A minibinder against a cupin domain

A tryptophan on one strand is the most distinctive residue of this site on a cupin type-2 domain-containing protein. Around it lie loops bearing acidic residues, a proline and a leucine, and strands bearing arginines. The binder, 85 residues long, meets this surface mainly with its first and second helices.

Target sequence: MKIIRSKSFTGDRAWAALDIANMNGITTRLHWTDQPYKWHVNDGEEVFVVLDGQVRMCYREEGVEKETLLEAGDIFYAAVGTEHVARPLGEARILVIETEGSV

Starting binder: NIEEIKKDYRKDAIEYADANFEWVESEKTPEEKDKLLNLLVNSRAKVIARLLKRKKGITLSKSEIKELKKFYKKIAKEFFAKKRQ

Folding the sequences together gives this model.
Amino acid sequence: MKIIRSKSFTGDRAWAALDIANMNGITTRLHWTDQPYKWHVNDGEEVFVVLDGQVRMCYREEGVEKETLLEAGDIFYAAVGTEHVARPLGEARILVIETEGSV
Amino acid sequence: NIEEIKKDYRKDAIEYADANFEWVESEKTPEEKDKLLNLLVNSRAKVIARLLKRKKGITLSKSEIKELKKFYKKIAKEFFAKKRQ
């Protein structure tokens, strides 16, 4: 067993990941970042949990760009084909649960 | 010293500004752009100070960290000015 203290995790590069588990092809990873990810379209379902910091999540619904502020404890679910970009306000620590090998 | 650190981290400052350019430019007012830019560069300077301590054993003073924050903001403003042209 292992205990992970997410608030103390700091990577050497944006979106640095700590692999936590692979449960029958579903990965759980802890990310640290202080830079935006790029606009992308996920090809698998993704659960994006903010554990520390704040993330401005930008996404498109039927071609309309929308945004919401995710604070610690907030969860963003992306169905397959969700176009989005995460923009951290400084440092953020995020738990990402998704299909192995998906984006 | 702090001047050598600035030289060593000029490329990082440019890359960080580039990564955040579209977001900062998307804010509606000059005041909102500056507020966001300050938050981002101040956060990056603290990350760099932490990495210097962890990787090189160099501890920056409070005044040196403040100077690094100013450097990151200066480089970002220079980069943004060029990119807008």

All structures and effects described here come from computation, and none from experiment. Each candidate carries mutations in the binder and is compared with the working design, the best so far.

The first candidate, R50H in helix 2, leaves computed binding essentially unchanged. Arg50 pairs with the target's Glu91 but also lies near its like-charged Arg93. Histidine gives up both and rests against the target's Thr10, so attraction and repulsion may have roughly cancelled.

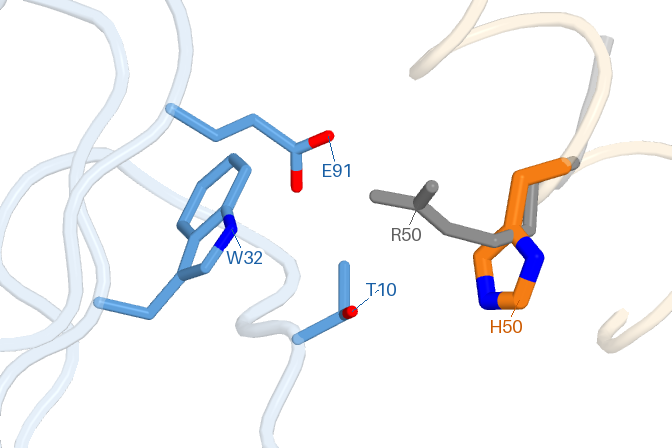
R50H beside target Thr10, Trp32 and Glu91, with the old side chain gray, the new one orange and target residues blue. Here and below, any dashes link polar atoms that lie close in one sampled model; a bond that most other predictions lack is treated as absent in the text.

R44Y, also in helix 2, is expected to reduce affinity sharply. Arg44 lies against the target's Asp34 and forms a salt bridge with it. With tyrosine, no reliable complex is predicted, plausibly because a neutral ring cannot replace that charge pairing.

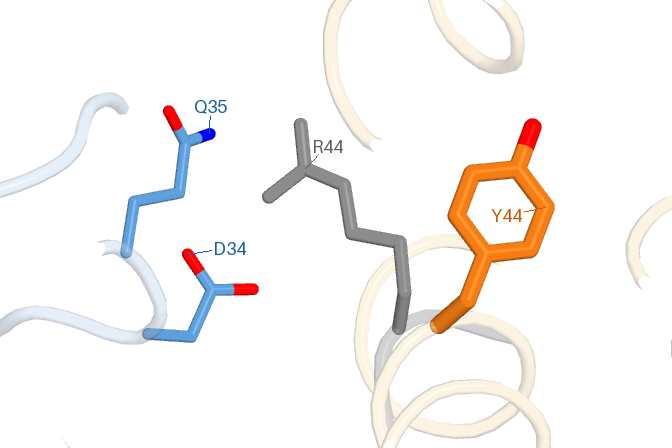
R44Y laid onto the earlier design's pose, near target Asp34 and Gln35.

With R50A, computed binding stays about level. Alanine makes no lasting contact with the target, which suggests that the arginine's bridge to Glu91 brings little net benefit.

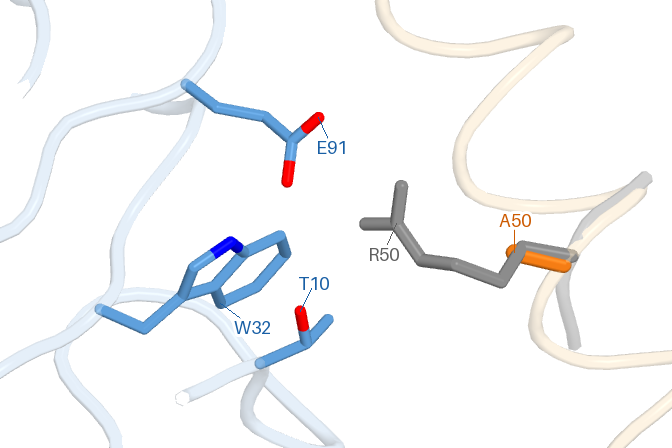
R50A near target Thr10, Trp32 and Glu91.

L36I/L40E sends computed binding far down. These helix 2 leucines only graze the target, Leu36 at Leu89 and Leu40 at Pro88 and Gly90, yet the candidate has no dependable docked arrangement. A carboxylate may be unwelcome beside that nonpolar loop, but the two mutations cannot be judged separately.

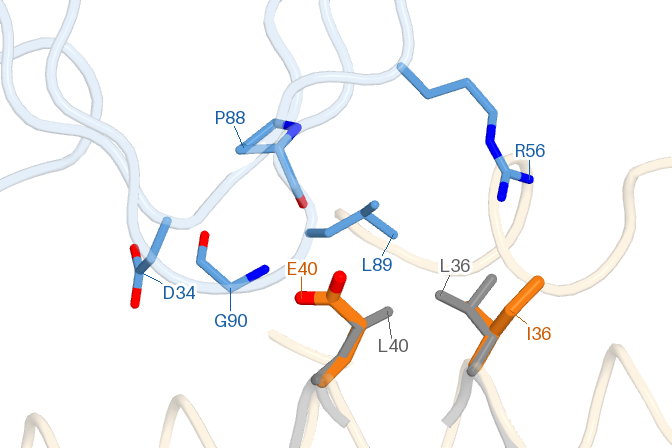
L36I/L40E laid onto the earlier design's pose, near target Asp34, Arg56, Pro88, Leu89 and Gly90.

V47I is expected to reduce affinity greatly. Val47, in helix 2, sits against the target's Trp32 and Glu91, and with isoleucine the binder's placement becomes uncertain. The fit here may be sensitive to shape, though no new contacts are available to show why.

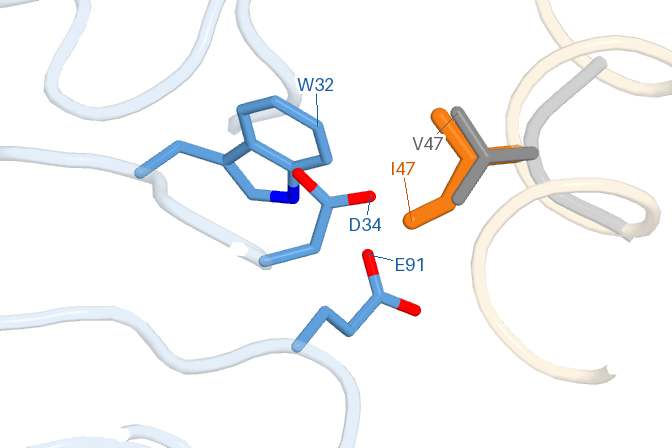
V47I near target Trp32, Asp34 and Glu91.

E27F/R50K makes little difference to computed binding. Lys50 keeps the arginine's charged neighbours, while Phe27, in the loop after helix 1, abandons the glutamate's salt bridge to the target's Arg56. The binder's Asn20 also leaves the target's Pro36. The Arg56 bridge seems dispensable in this setting.

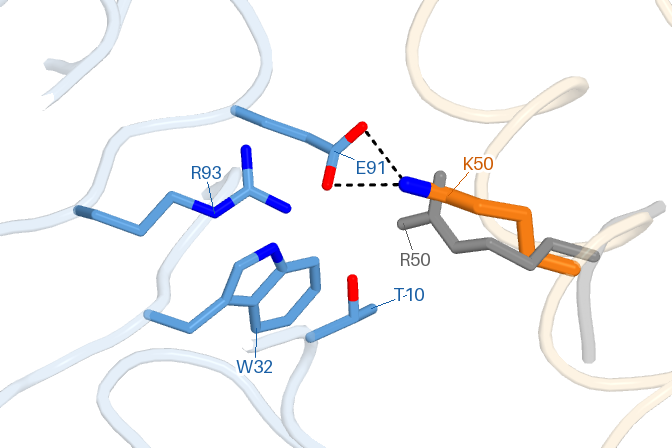
R50K near target Thr10, Trp32, Glu91 and Arg93.

N1G/N20V is expected to enhance affinity greatly. Position 1, at the chain's tip, has no stable target contact either way. In helix 1, Val20 only brushes the target's Pro36, where Asn20 lay against it. The binder's Trp23 now reaches that proline, Ala19 meets target Gln35, and Arg50 hydrogen bonds to target Thr10, while Arg54 loses its bridge to target Asp12. The helices may settle more favorably, although neither mutation can be credited alone. This becomes the working design.

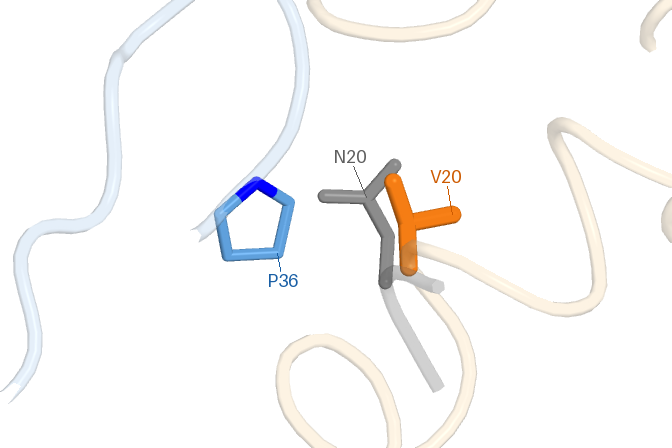
N20V beside target Pro36.

Computed binding goes down with Y16F/V47T. In helix 1, Tyr16 touches the target's Asp34 and Gln35 and hydrogen bonds to the Asp34 backbone; phenylalanine, lacking the hydroxyl, keeps only Gln35. Thr47 retains the target's Trp32 but loses Glu91. Either loss could be responsible, and small gains elsewhere do not compensate.

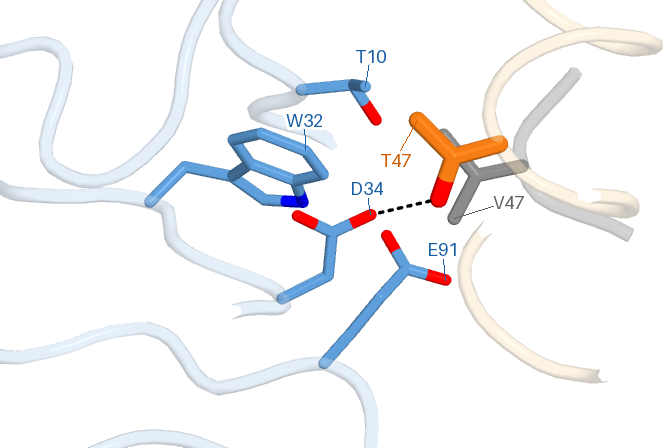
V47T near target Thr10, Trp32, Asp34 and Glu91.

For W23D/V47K, computed binding drops steeply. Trp23, in helix 1, covers the target's Pro36, Arg87, Pro88 and Leu89. Aspartate gains a salt bridge to Arg87 but releases Pro88 and Leu89, while Lys47 keeps valine's partners and adds target Thr10. Lost nonpolar cover and a charge beside Trp32 are both plausible costs.

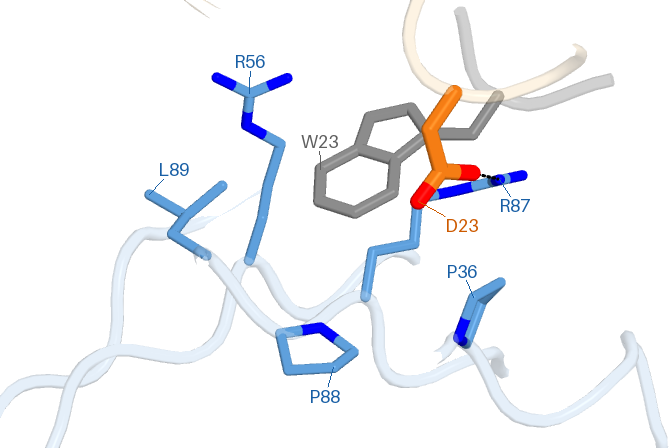
W23D near target Pro36, Arg56, Arg87, Pro88 and Leu89.

W23F is expected to enhance affinity. The smaller ring keeps the target's Pro36, Arg87 and Leu89 and trades Pro88 for Arg56. In helix 2, Leu40 now lies against Leu89, and Ser43 hydrogen bonds to the backbone of target Glu91. A compact, nonpolar ring may let both helices seat better. Phe23 joins the working design.

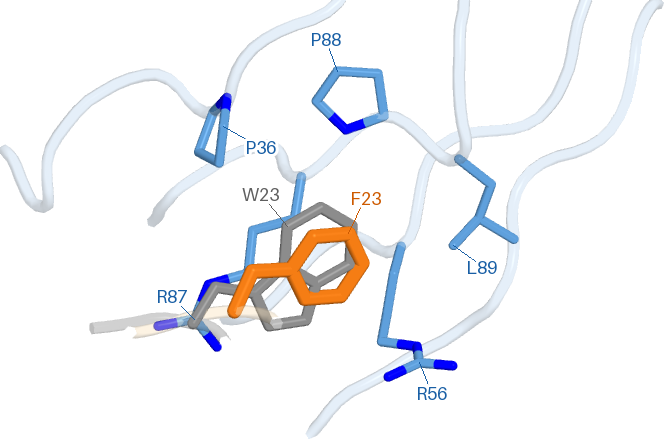
W23F near target Pro36, Arg56, Arg87, Pro88 and Leu89.

L40Y lowers computed binding. Tyrosine exchanges leucine's contact with the target's Leu89 for Pro36, Gly90 and a hydrogen bond to the Pro88 backbone. The added contacts bring no net gain, perhaps because the ring is too bulky here.

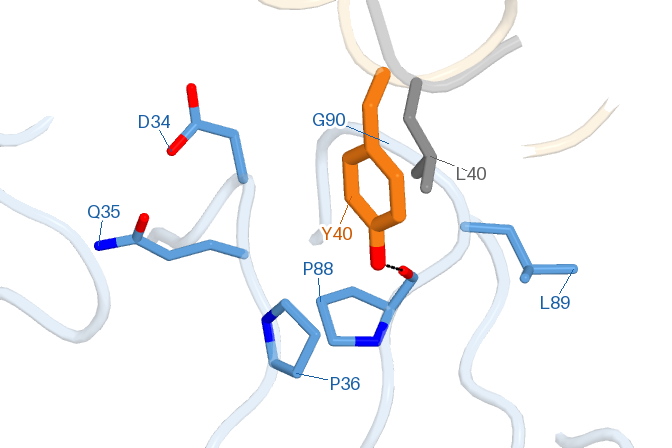
L40Y near target Asp34, Gln35, Pro36, Pro88, Leu89 and Gly90.

L40H holds computed binding about steady. Histidine also leaves the target's Leu89 and bonds to the Pro88 backbone, while the binder's Ser43 loses its hydrogen bond. This smaller ring appears to make an even trade, and Leu40 stays.

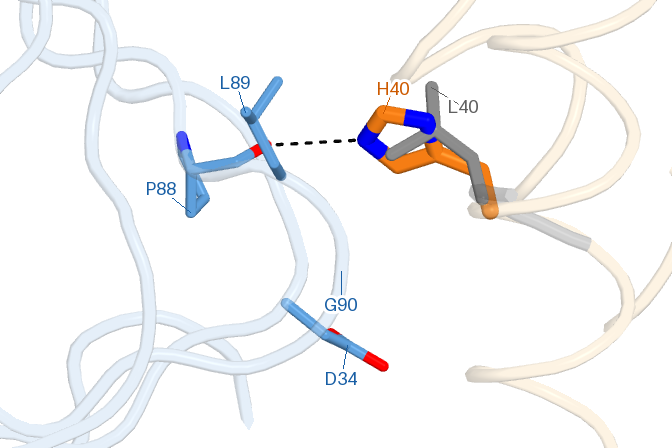
L40H near target Asp34, Pro88, Leu89 and Gly90.

R54Y is expected to reduce affinity. In the working design, Arg54 of helix 2 hydrogen bonds to the backbone of the target's Thr10. Tyrosine finds no lasting partner, probably lacking the arginine's flexible reach.

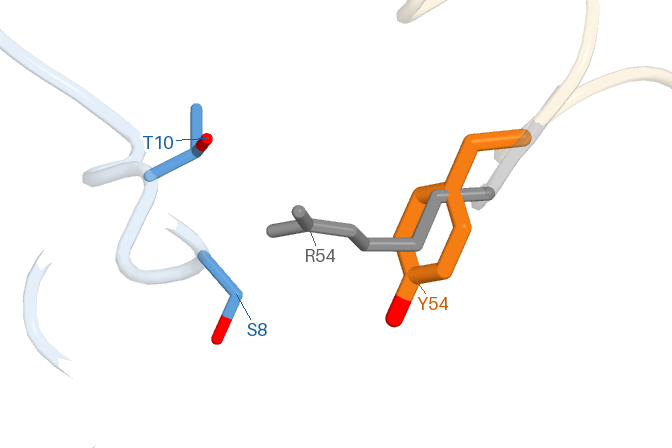
R54Y near target Ser8 and Thr10.

Computed binding falls a long way with A19I/E27Q. Ile19, in helix 1, adds the target's Pro36 to alanine's contact with Gln35, but the binder's Phe23 loses that proline. Gln27 gives up the bridge to target Arg56. Since that bridge was lost earlier at little cost, crowding by isoleucine is a reasonable suspect, though it is not isolated.

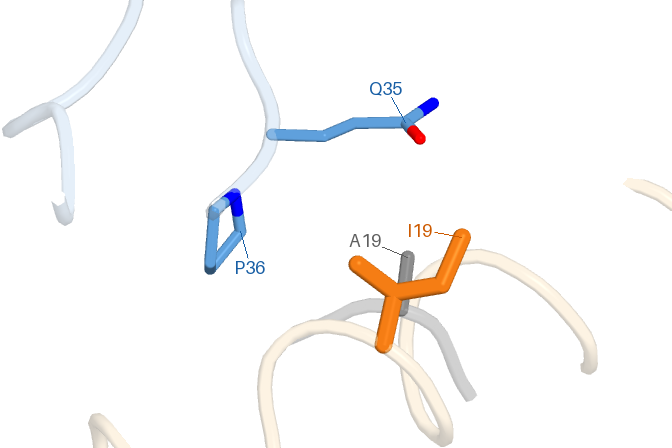
A19I beside target Gln35 and Pro36.

E27D has no appreciable effect on computed binding. The shorter acid still pairs with the target's Arg56, suggesting that the loop accommodates either length. Glu27 is retained.

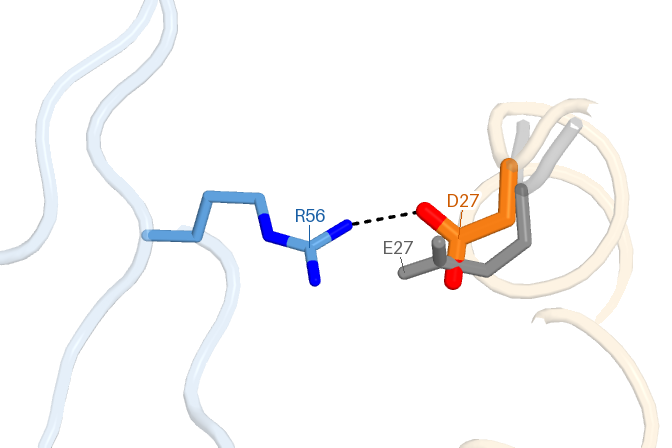
E27D beside target Arg56.

F23Y/E27Q is expected to reduce affinity severely. Tyr23 keeps the target's Pro36 and Arg87 but loses Arg56 and Leu89, and Gln27 again has no partner. The hydroxyl may shift the ring off its patch, but glutamine is common to this candidate and A19I/E27Q and could contribute to both losses.

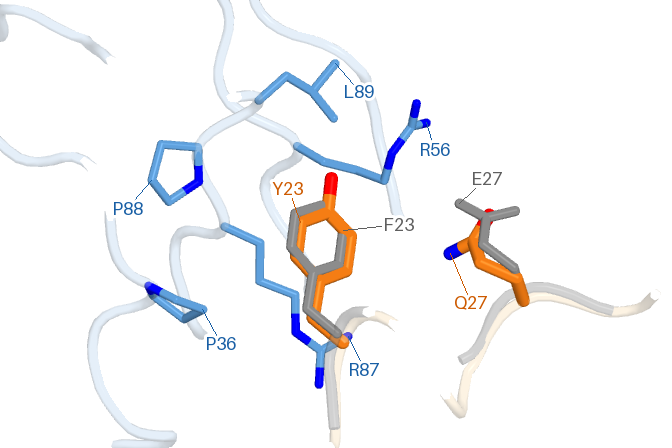
F23Y/E27Q near target Pro36, Arg56, Arg87, Pro88 and Leu89.

With K55L, computed binding goes down. Lys55, in helix 2, forms a salt bridge with the target's Asp12, whereas leucine makes no sustained contact, and the binder's Ser43 loses its hydrogen bond too. This acidic loop seems to call for a positive partner.

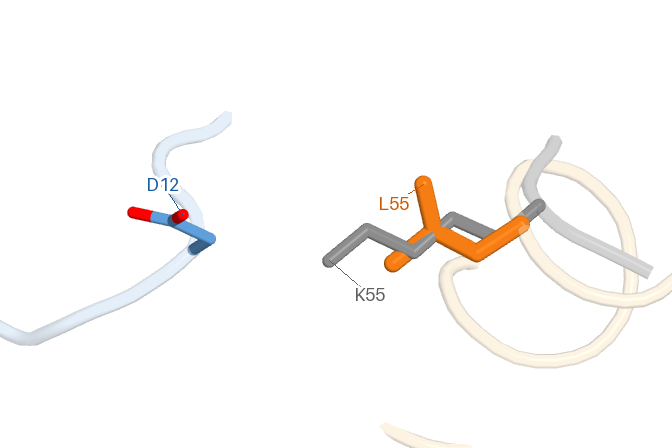
K55L near target Asp12.

R44Y, now made in the current working design, again brings computed binding far down. The salt bridge to the target's Asp34 is removed and no trustworthy complex emerges. The same result in both backgrounds suggests that Arg44 anchors the interface.

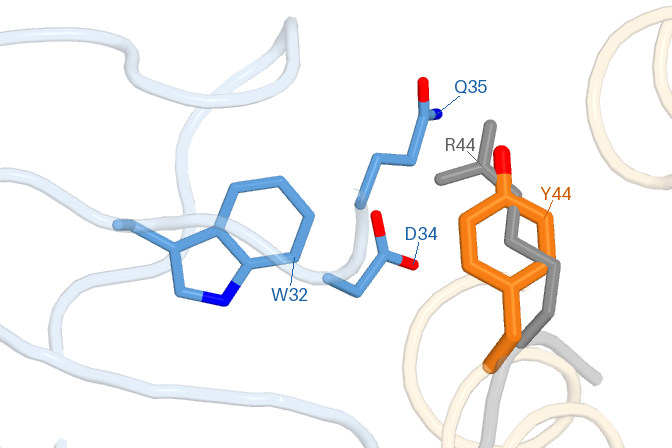
R44Y laid onto the earlier design's pose, near target Trp32, Asp34 and Gln35.

The best design overall carries N1G/N20V/W23F. Its interface is predicted with confidence, and it is expected to bind far more strongly than the starting binder.

Final binder: GIEEIKKDYRKDAIEYADAVFEFVESEKTPEEKDKLLNLLVNSRAKVIARLLKRKKGITLSKSEIKELKKFYKKIAKEFFAKKRQ

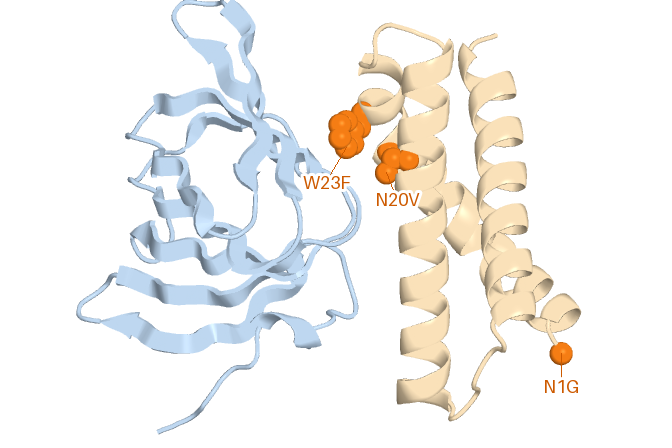
The final complex, with the target pale blue, the binder pale orange and side chains that differ from the start as orange spheres.

For this target, the predictions favor a compact nonpolar ring, Phe23, over the target's Pro36, Arg87 and Leu89, and valine at binder position 47 against its Trp32. They favor positive side chains facing the acidic loops, Arg44 for the target's Asp34 and Lys55 for its Asp12, with Arg54 reaching the Thr10 backbone. On evidence from paired mutations only, they also support the binder's Tyr16, a small residue at 19, and Val20 together with Gly1. Binder position 50 is tolerant, 40 accepts leucine or histidine, and 27 accepts either acid. The predictions argue against tyrosine at 40, 44 or 54, isoleucine at 47 and leucine at 55. Less certainly, they disfavor polar groups at 23, glutamine at 27, an acid at 40, and threonine or lysine at 47.